# Swaps in a minibinder against the flagellar protein FlgN

Target, bacterial FlgN: MSELTAWNSLIDALENEIQLLCRLRDLAKAGHKPLVELDVAAVEEWVGRQRELLQALSEAGSTRGRAQDACLPENARGAGGNGPLGSTITLHALVGRAPEPVGNRLRQQGDALRQLRDEIALVTTRNEILIQQVVEFTDHFGQGLAASTQDESYDQKGQHNDLTGSGDLFSGAM

Starting binder, 82 residues: MDDREAIREFFREFVRRTGVSEERVRPYEERILEMLDRGDDDEELIEYVKRELERESDPAVRAALKTLAFFLLYRLLRESWQ

Backbone model:
Amino acid sequence: MSELTAWNSLIDALENEIQLLCRLRDLAKAGHKPLVELDVAAVEEWVGRQRELLQALSEAGSTRGRAQDACLPENARGAGGNGPLGSTITLHALVGRAPEPVGNRLRQQGDALRQLRDEIALVTTRNEILIQQVVEFTDHFGQGLAASTQDESYDQKGQHNDLTGSGDLFSGAM
Amino acid sequence: MDDREAIREFFREFVRRTGVSEERVRPYEERILEMLDRGDDDEELIEYVKRELERESDPAVRAALKTLAFFLLYRLLRESWQ
């Protein structure tokens, strides 16, 4: 394989990964409405689409890892990871080894990947908080219905802070 | 902790927090535990919860089923991040 072909394959793999991350970011942002509307079917579709993108990102990360290895000397190959965000450890080193036009492109792609990763982390954190709040509001709604039938003194804040680090429905799953 | 304990804890906490009739949610808990015993996964549990949500009219029990559906759906998504 020619050296230029290896660099072009890496650029293509990174671009595909960037596009998938853009789609994941935008999809993750779209979760607010179905969650606040308590629309189970819409949340199911939203979750399913994210799982499909995460599967595609896992495959894209593997492709990127192989493309990065093809650009490295054999003594450095196999150092990277294969997670959804790919091999972050070797891309920086490859920028310095690449011909100047390719190196500039790779730097731009690396910056985009880092930026997208940060955006997705923020959105994912927001979604986890929102889902916790939706679960807690659903519990409070049920508590209100029970109180109206019993003249009860149930505390609407009766969710458990005193349980060991697992006082909510998501602690064991998160 | 295993999936059975997670389901039992979900229902225990929901009843405690809301005061919904334990007897009204028990059939759902028992069915879900039975599905887990035979090897059904979260997707199959979600389908069951969705079907029962279409049939259930008691607002407090519907709240339990919706909460359970969100719990299972997000658990499924979190597993995909691994």
């Amino acid at each position: 394989m020619s050296e230029l072909t290896a660099w072009n394959s890496l650029i293509d793999a990174l671009e595909n990964e960037i596009q998938l991350l853009c789609r994941l970011r935008d999809l993750a942002k779209a979760g607010h409405k179905p969650l606040v509307e308590l629309d189970v079917a819409a949340v199911e579709e939203w979750v399913g689409r994210q799982r499909e993108l995460l599967q595609a990102l896992s495959e894209a990360g593997s492709t990127r890892g192989r493309a990065q290895d093809a650009c490295l000397p054999e003594n450095a190959r196999g150092a990277g990871g294969n997670g959804p965000l790919g091999s972050t450890i070797t891309l920086h080193a490859l920028v310095g080894r690449a011909p100047e036009p390719v190196g500039n492109r790779l730097r731009q792609q690396g910056d985009a990947l880092r930026q997208l990763r940060d955006e997705i982390a923020l959105v994912t954190t927001r979604n986890e908080i929102l889902i916790q709040q939706v679960v807690e509001f659903t519990d409070h709604f049920g508590q209100g219905l029970a109180a109206s039938t019993q003249d009860e003194s149930y505390d609407q804040k009766g969710q458990h802070n005193d349980l060991t680090g697992s006082g909510d429905l998501f602690s064991g799953a998160m | 902790m295993d999936d059975r304990e997670a389901i039992r804890e979900f229902f225990r906490e929901f009843v405690r927090r809301t005061g919904v009739s334990e007897e009204r949610v028990r059939p759902y808990e028992e069915r879900i535990l039975e599905m887990l015993d035979r090897g059904d996964d979260d997707e199959e549990l979600i389908e069951y919860v969705k079907r029962e949500l279409e049939r259930e009219s008691d607002p407090a029990v519907r709240a339990a089923l919706k909460t359970l559906a969100f719990f299972l759906l997000y658990r499924l998504l979190r597993e995909s991040w691994q």

The site combined a largely nonpolar helical stretch of the target, from L35 to L54, with a second around E128, I131 and V135 and with residues near the C-terminus, including L169, F170 and M174. The target's E44 and R51 added charge to the first stretch. The binder met this surface mainly with helix 4, flanked by helices 1 and 3.

All structures and binding effects described here were inferred by computation, and none was measured. Each step applied swaps to the best binder so far, called the parent sequence, and was compared with it.

## Step 1: L76→N and R78→V

Both swaps fell in binder helix 4, where L76 lay against the target's R51, and R78 formed a salt bridge with the target's E128 and touched its M174. Predicted binding went down sharply, and the parent sequence stayed. No reliable pose emerged. Lost packing or the lost charge pair could have been responsible, and both new residues also suit helices poorly.

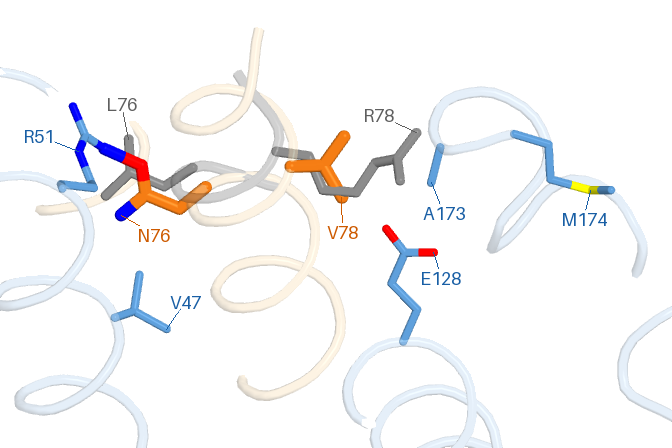
L76→N and R78→V near target R51, E128 and M174, with old side chains in gray, new ones in orange and target residues in blue. In every panel, a dashed line is a polar contact in that particular model; the text counts only contacts that most of the models share.

## Step 2: E47→K and F70→K

In binder helix 3, E47 sat near a like charge, the target's E44. In helix 4, F70 nestled among the target's L38, V40, V43 and V134. It seemed that the pair left predicted affinity far lower, and it was dropped. The model could not place the binder with confidence. Burying lysine in a nonpolar patch was a plausible cause, although the swaps were not separated.

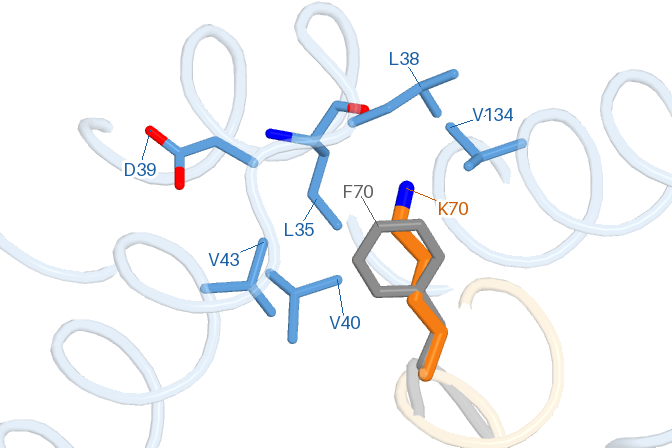
F70→K, laid onto the parent's pose, among target L38, V40, V43 and V134.

## Step 3: F71→W and L73→K

On helix 4, F71 touched the target's L169, while L73 covered its V43, E44 and V47. In this model, the swaps appeared to leave the binder much worse at binding, so neither was kept. The complex had no dependable pose. Lysine may have been a poor cover for the valines, or tryptophan may have been too bulky.

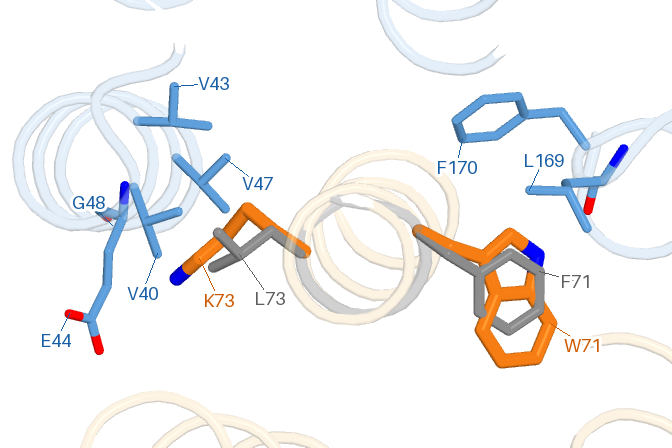
L73→K and F71→W, laid onto the parent's pose, near target V43, E44, V47 and L169.

## Step 4: L73→I

This step changed only L73, the leucine over the target's V43, E44 and V47. Computed binding went down, and leucine stayed. Isoleucine reached the same residues, so the contacts did not explain the loss. Its branch next to the backbone may have fitted the helix or the target surface less comfortably.

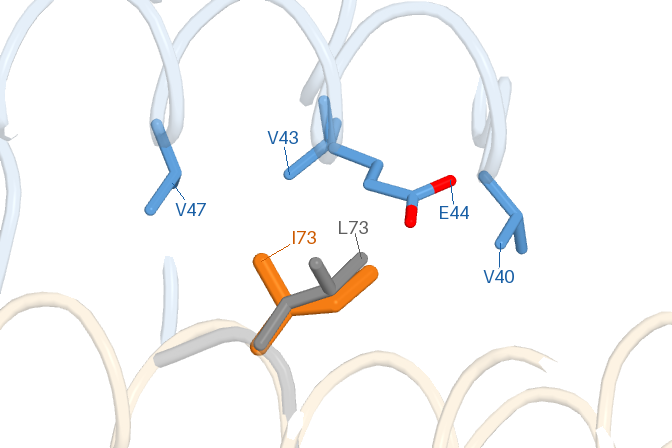
L73→I beside target V43, E44 and V47.

## Step 5: V20→S and A69→R

V20, in a binder loop, grazed the target's A146, and A69 in helix 4 rested on the target's V40. Together the swaps seemed to leave predicted affinity lower, and they were set aside.

S20 had no lasting contact. R69 still touched the target's V40 and formed a salt bridge with its E44, but the pose moved. Binder T67 reached target T138, while binder L73 lost target V43 and V47. The new charge pair may have come at the price of nonpolar packing, though S20 could also have contributed.

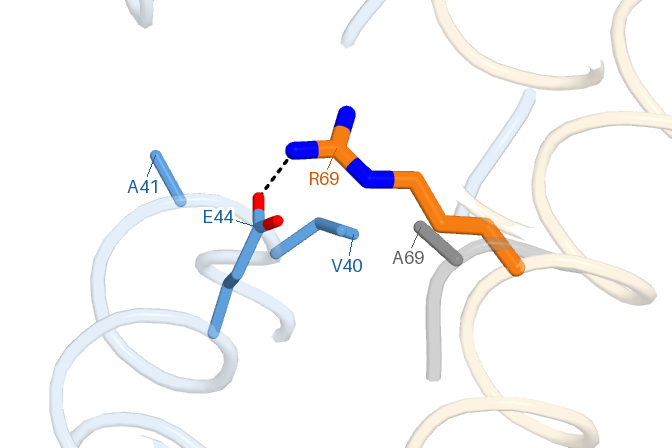
A69→R beside target V40, A41 and E44.

## Step 6: E47→K and A69→G

Binder E47 lay near the target's acidic E44, and binder A69 met the target's V40 with its methyl group. The modelled binder came out far worse at binding, and the parent sequence was retained.

Neither new residue held a contact, and binder L53 and K66 met target V40 instead. Glycine probably removed useful packing and loosened helix 4. However, E47→K was also present in step 2 and could not be cleared of blame.

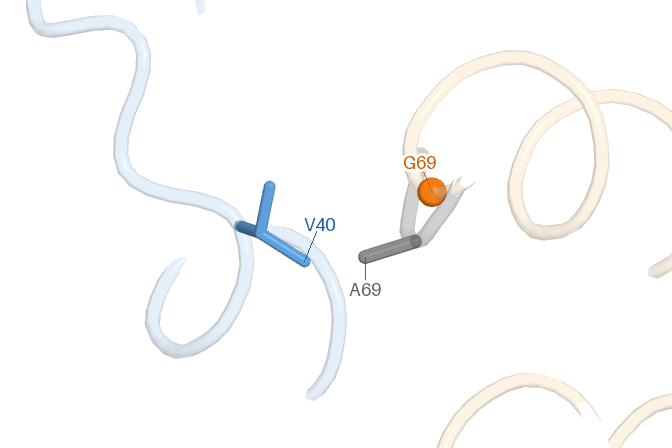
A69→G opposite target V40.

## Step 7: L76→E and L77→Q

These neighboring helix 4 leucines lay against the target's R51 (L76) and its V47 and Q50 (L77). Predicted binding fell steeply, and both leucines stayed. No trustworthy pose was found. Glutamate could in principle have paired with the arginine, but making both positions polar probably sacrificed too much nonpolar surface.

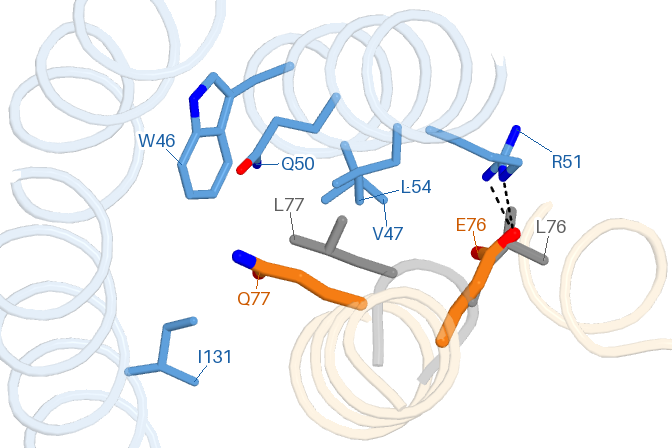
L76→E and L77→Q near target V47, Q50 and R51.

## Step 8: L77→D

Here L77, which rested against the target's V47 and Q50, changed alone. The swap appeared to leave predicted affinity lower and was not carried forward.

D77 still touched target V47 and hydrogen-bonded to Q50, but the binder moved. Its I46 reached target E44 and its K50 and K66 reached target V40, while its T18 lost target D139 and its L73 lost target V47. The hydrogen bond apparently did not repay the cost of putting a short, charged side chain where leucine had packed.

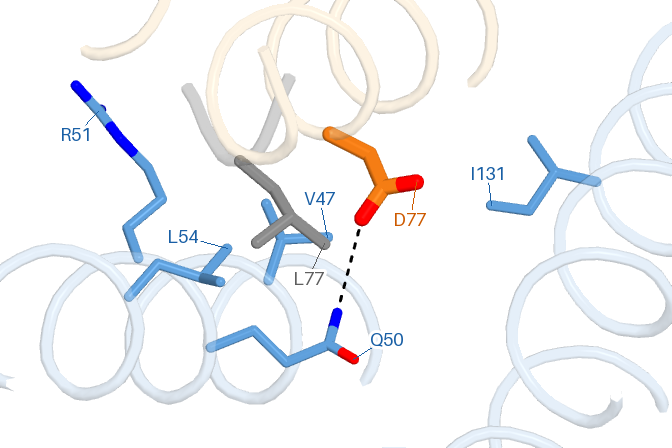
L77→D beside target V47, Q50 and R51.

## Step 9: R17→L and V20→I

R17 in binder helix 1 made a salt bridge with the target's D139 and a backbone hydrogen bond with its Q143. Loop residue V20 brushed the target's A146. In this model, the pair left the binder no better or worse at binding, and the parent sequence stood.

L17 only skimmed target D139, and I20 held no contact. Binder K66, F70 and Y74 gained contacts with target V40, L35 and the T124 backbone, respectively, while binder F14, P59 and S80 lost packing against target D139, L145 and R51. Gains and losses may have cancelled.

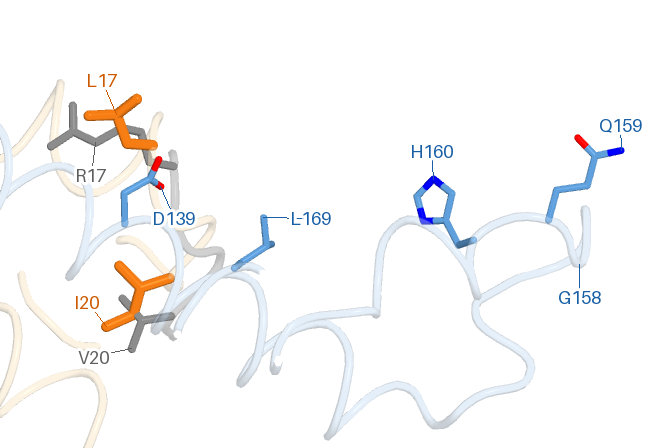
R17→L and V20→I, with target D139, Q159, H160 and L169.

## Step 10: V20→I

This step changed only V20, the loop residue at the fringe of the target's A146. Predicted binding went up, and the variant became the parent sequence.

I20 still only grazed target A146. Binder K66 gained target V40, and binder F14 lost target D139. These contacts did not clearly explain the gain, though a larger nonpolar side chain may have steadied the loop. Comparison with step 9 suggested that R17→L had offset the benefit there.

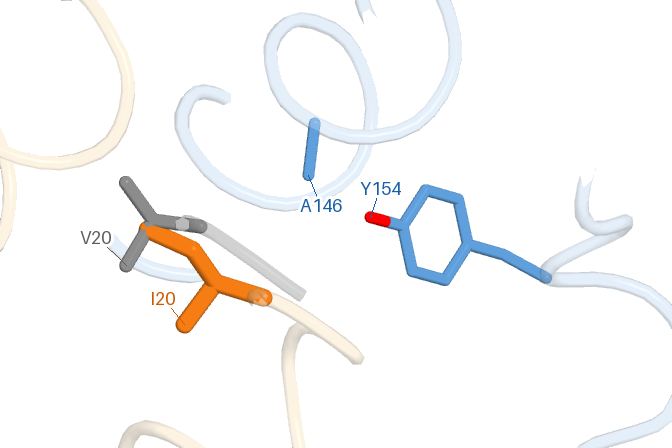
V20→I near target A146 and Y154.

## Step 11: R24→Y

R24, in binder helix 2, made only glancing contact with the target's T149. The swap seemed to leave predicted affinity where it was, and it was not adopted. Y24 found no stable partner, although binder Y74 regained packing against target F170 and M174. Position 24 was probably too peripheral to matter much.

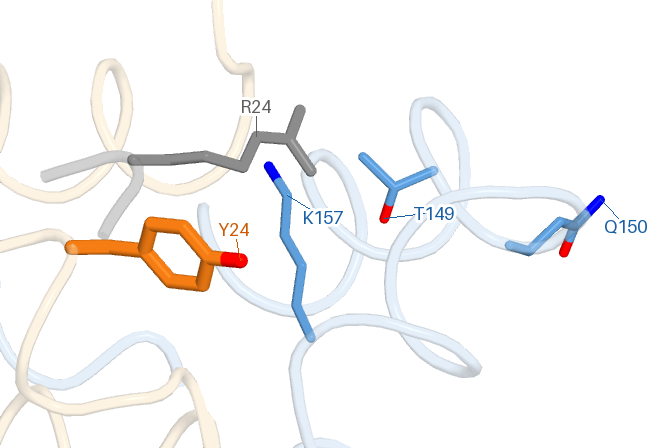
R24→Y near target T149, Q150 and K157.

## Step 12: E43→R

E43 in binder helix 3 formed a salt bridge with the target's R51. With arginine there, the modelled binder was far worse at binding, so glutamate stayed. The variant had no credible pose. This lone swap replaced an attractive charge pair with facing positive charges, which most likely explained the loss.

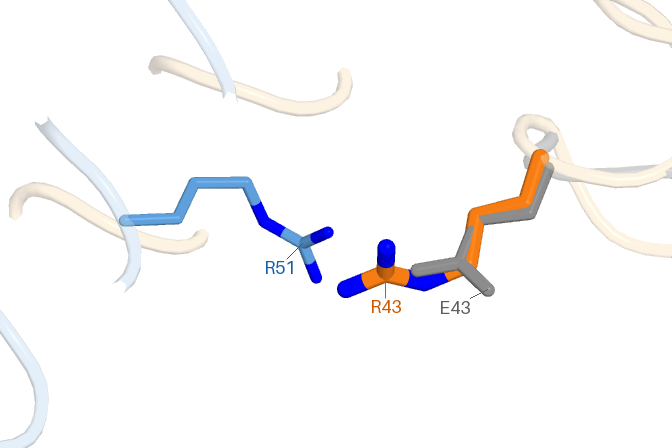
E43→R, laid onto the parent's pose, opposite target R51.

## Step 13: K50→Y and L76→E

K50 in binder helix 3 lay along the target's E44 and formed a salt bridge with it, while binder L76 leaned on the target's R51. Computed binding dropped heavily, and the pair was discarded. The binder's placement was again uncertain. Losing the salt bridge was one possible cause, but L76→E, shared with step 7, was another.

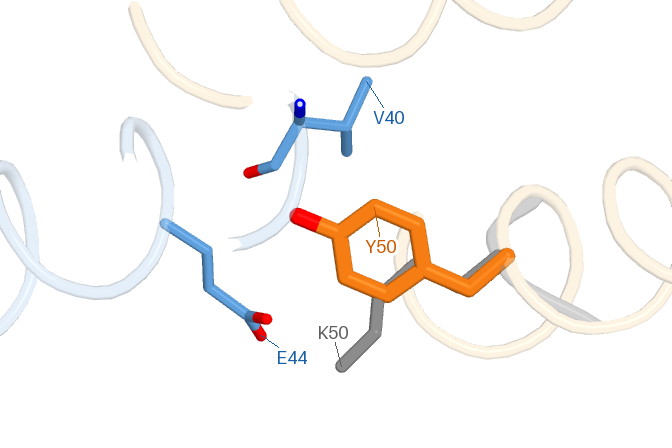
K50→Y, laid onto the parent's pose, near target V40 and E44.

## Step 14: A60→I and F70→I

Both swaps fell in helix 4, where A60 touched the target's L145 and F70 sat among its L38, V40, V43 and V134. It seemed that the pair left predicted affinity far higher, and it joined V20→I in the parent sequence.

I60 had no persistent contact, and I70 kept target L38, V40 and V43 but not V134. The pose shifted, bringing binder K66 onto target L38, binder F71 onto target V135 and binder Y74 onto target W46. Binder R17 lost its salt bridge with target D139. A smaller, still nonpolar residue at 70 may have let helix 4 seat better, but neither swap was tested alone.

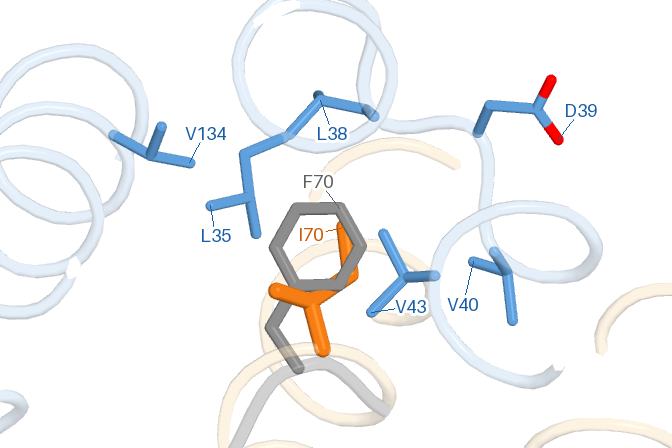
F70→I among target L38, V40, V43 and V134.

## Step 15: E13→N and S21→D

Neither E13 in binder helix 1 nor S21 in the following loop had a regular partner on the target. In this model, the swaps left the binder about as good at binding as before, and they were not kept. Both new residues also stayed clear of the target, which probably explained the tolerance. The pose did move, with binder F10 losing target L169 and binder F71 losing target F170.

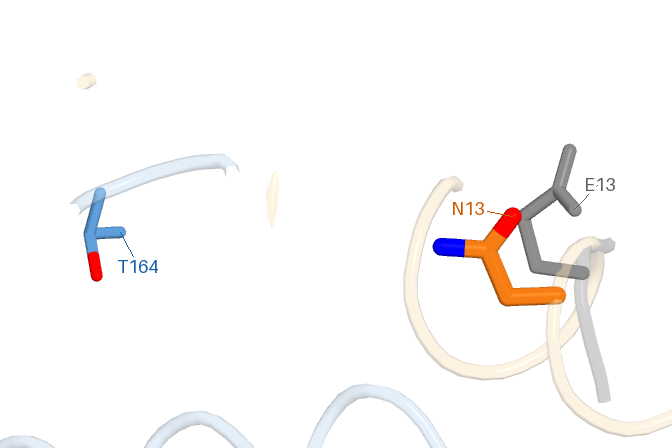
E13→N near target T164.

## Step 16: S21→D and Y74→W

Binder S21 lay off the interface, whereas Y74 in helix 4 pressed against the target's W46, E128 and I131. Predicted binding stayed put, as did the parent sequence.

D21 remained out of contact. W74 kept tyrosine's partners and added target T124 and N127, but binder I70 lost target V40 and binder F71 lost target V135. The larger ring may have gained contact at its neighbors' expense.

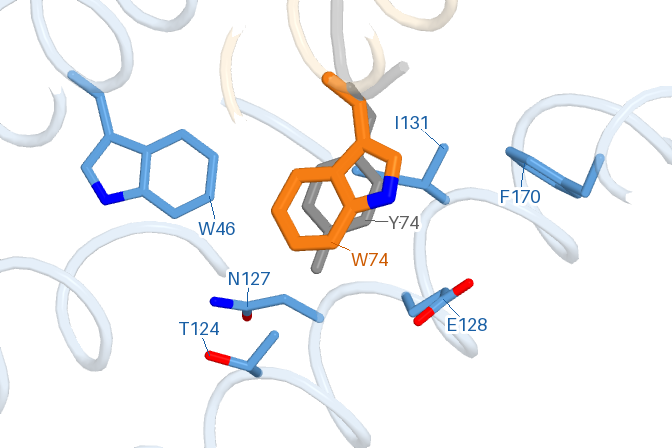
Y74→W among target W46, T124, N127, E128 and I131.

## Step 17: L36→V and S80→A

L36 in binder helix 2 had no sustained target contact, and S80 in helix 4 hydrogen-bonded to the target's R51. The pair appeared to leave predicted affinity unchanged and was not taken up. The pose shifted, V36 stayed away from the target, and A80 lightly touched target R51 and L54. The serine's hydrogen bond therefore looked dispensable.

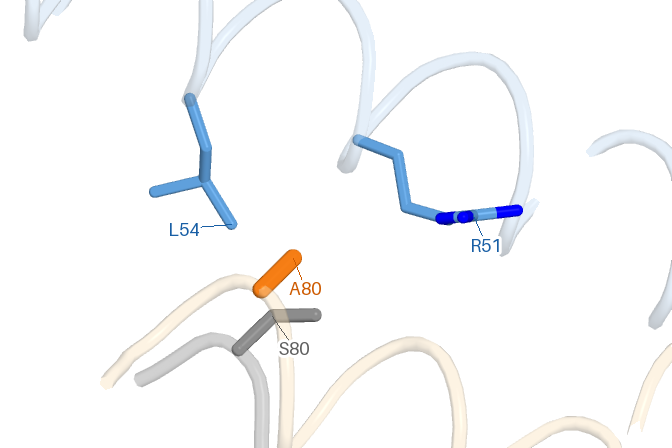
S80→A beside target R51 and L54.

## Step 18: A63→L

A63 in helix 4 made no consistent contact with the target. With leucine there, the modelled binder was no better or worse at binding, and alanine stayed. L63 reached target F137 and binder L53 gained target V40, but binder F10 lost target L169. The added packing may simply have balanced that loss.

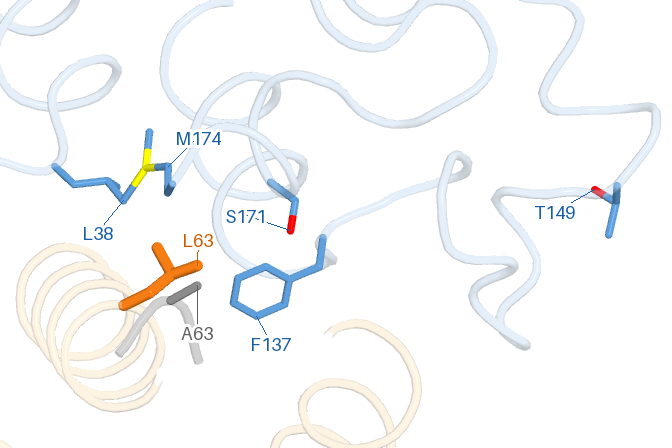
A63→L with target L38, F137 and T149.

## The final design

The best design came from step 14 and carried V20→I, A60→I and F70→I. It was predicted to bind far better than the starting binder, and its interface was modelled with confidence.

Final sequence: MDDREAIREFFREFVRRTGISEERVRPYEERILEMLDRGDDDEELIEYVKRELERESDPIVRAALKTLAIFLLYRLLRESWQ

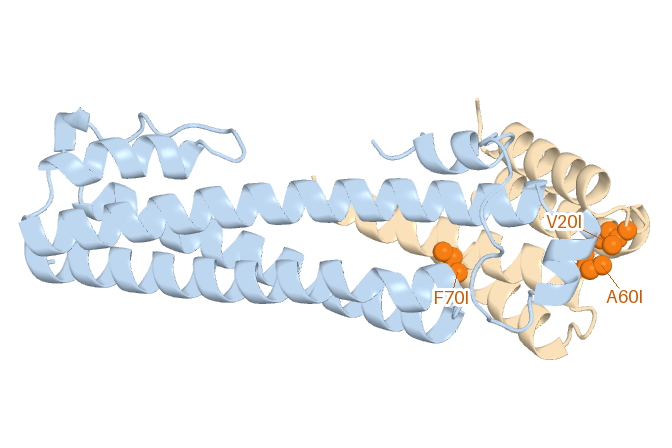
The final complex, with the target in pale blue, the binder in pale orange and the side chains that differ from the start as orange spheres.

## What the predictions favored against FlgN

The predictions favored a largely nonpolar face on binder helix 4. That meant alanine at 69 against target V40, isoleucine at 70 against L38, V40 and V43, leucine at 73 against V43 and E44, and leucine at 77 against V47 and Q50. Binder F71 met target V135 and F170, and either tyrosine or tryptophan served at 74 against target W46, E128 and I131. Binder K66, T67 and W81 extended this face but were never varied.

Beside it, the predictions favored an acid at binder position 43 facing target R51 and, less certainly, lysine at 50 facing target E44. L76 and R78 looked worth keeping, although they changed only in paired swaps. Isoleucine was favored at 20, while the contribution of I60 could not be separated from that of I70.

The clearest swaps to avoid were arginine at 43, isoleucine at 73 and aspartate at 77, each of which lowered predicted binding alone. Every variant that put a charged or polar residue at 69, 70, 73, 76 or 77 also fared worse, even when it gained a salt bridge or hydrogen bond.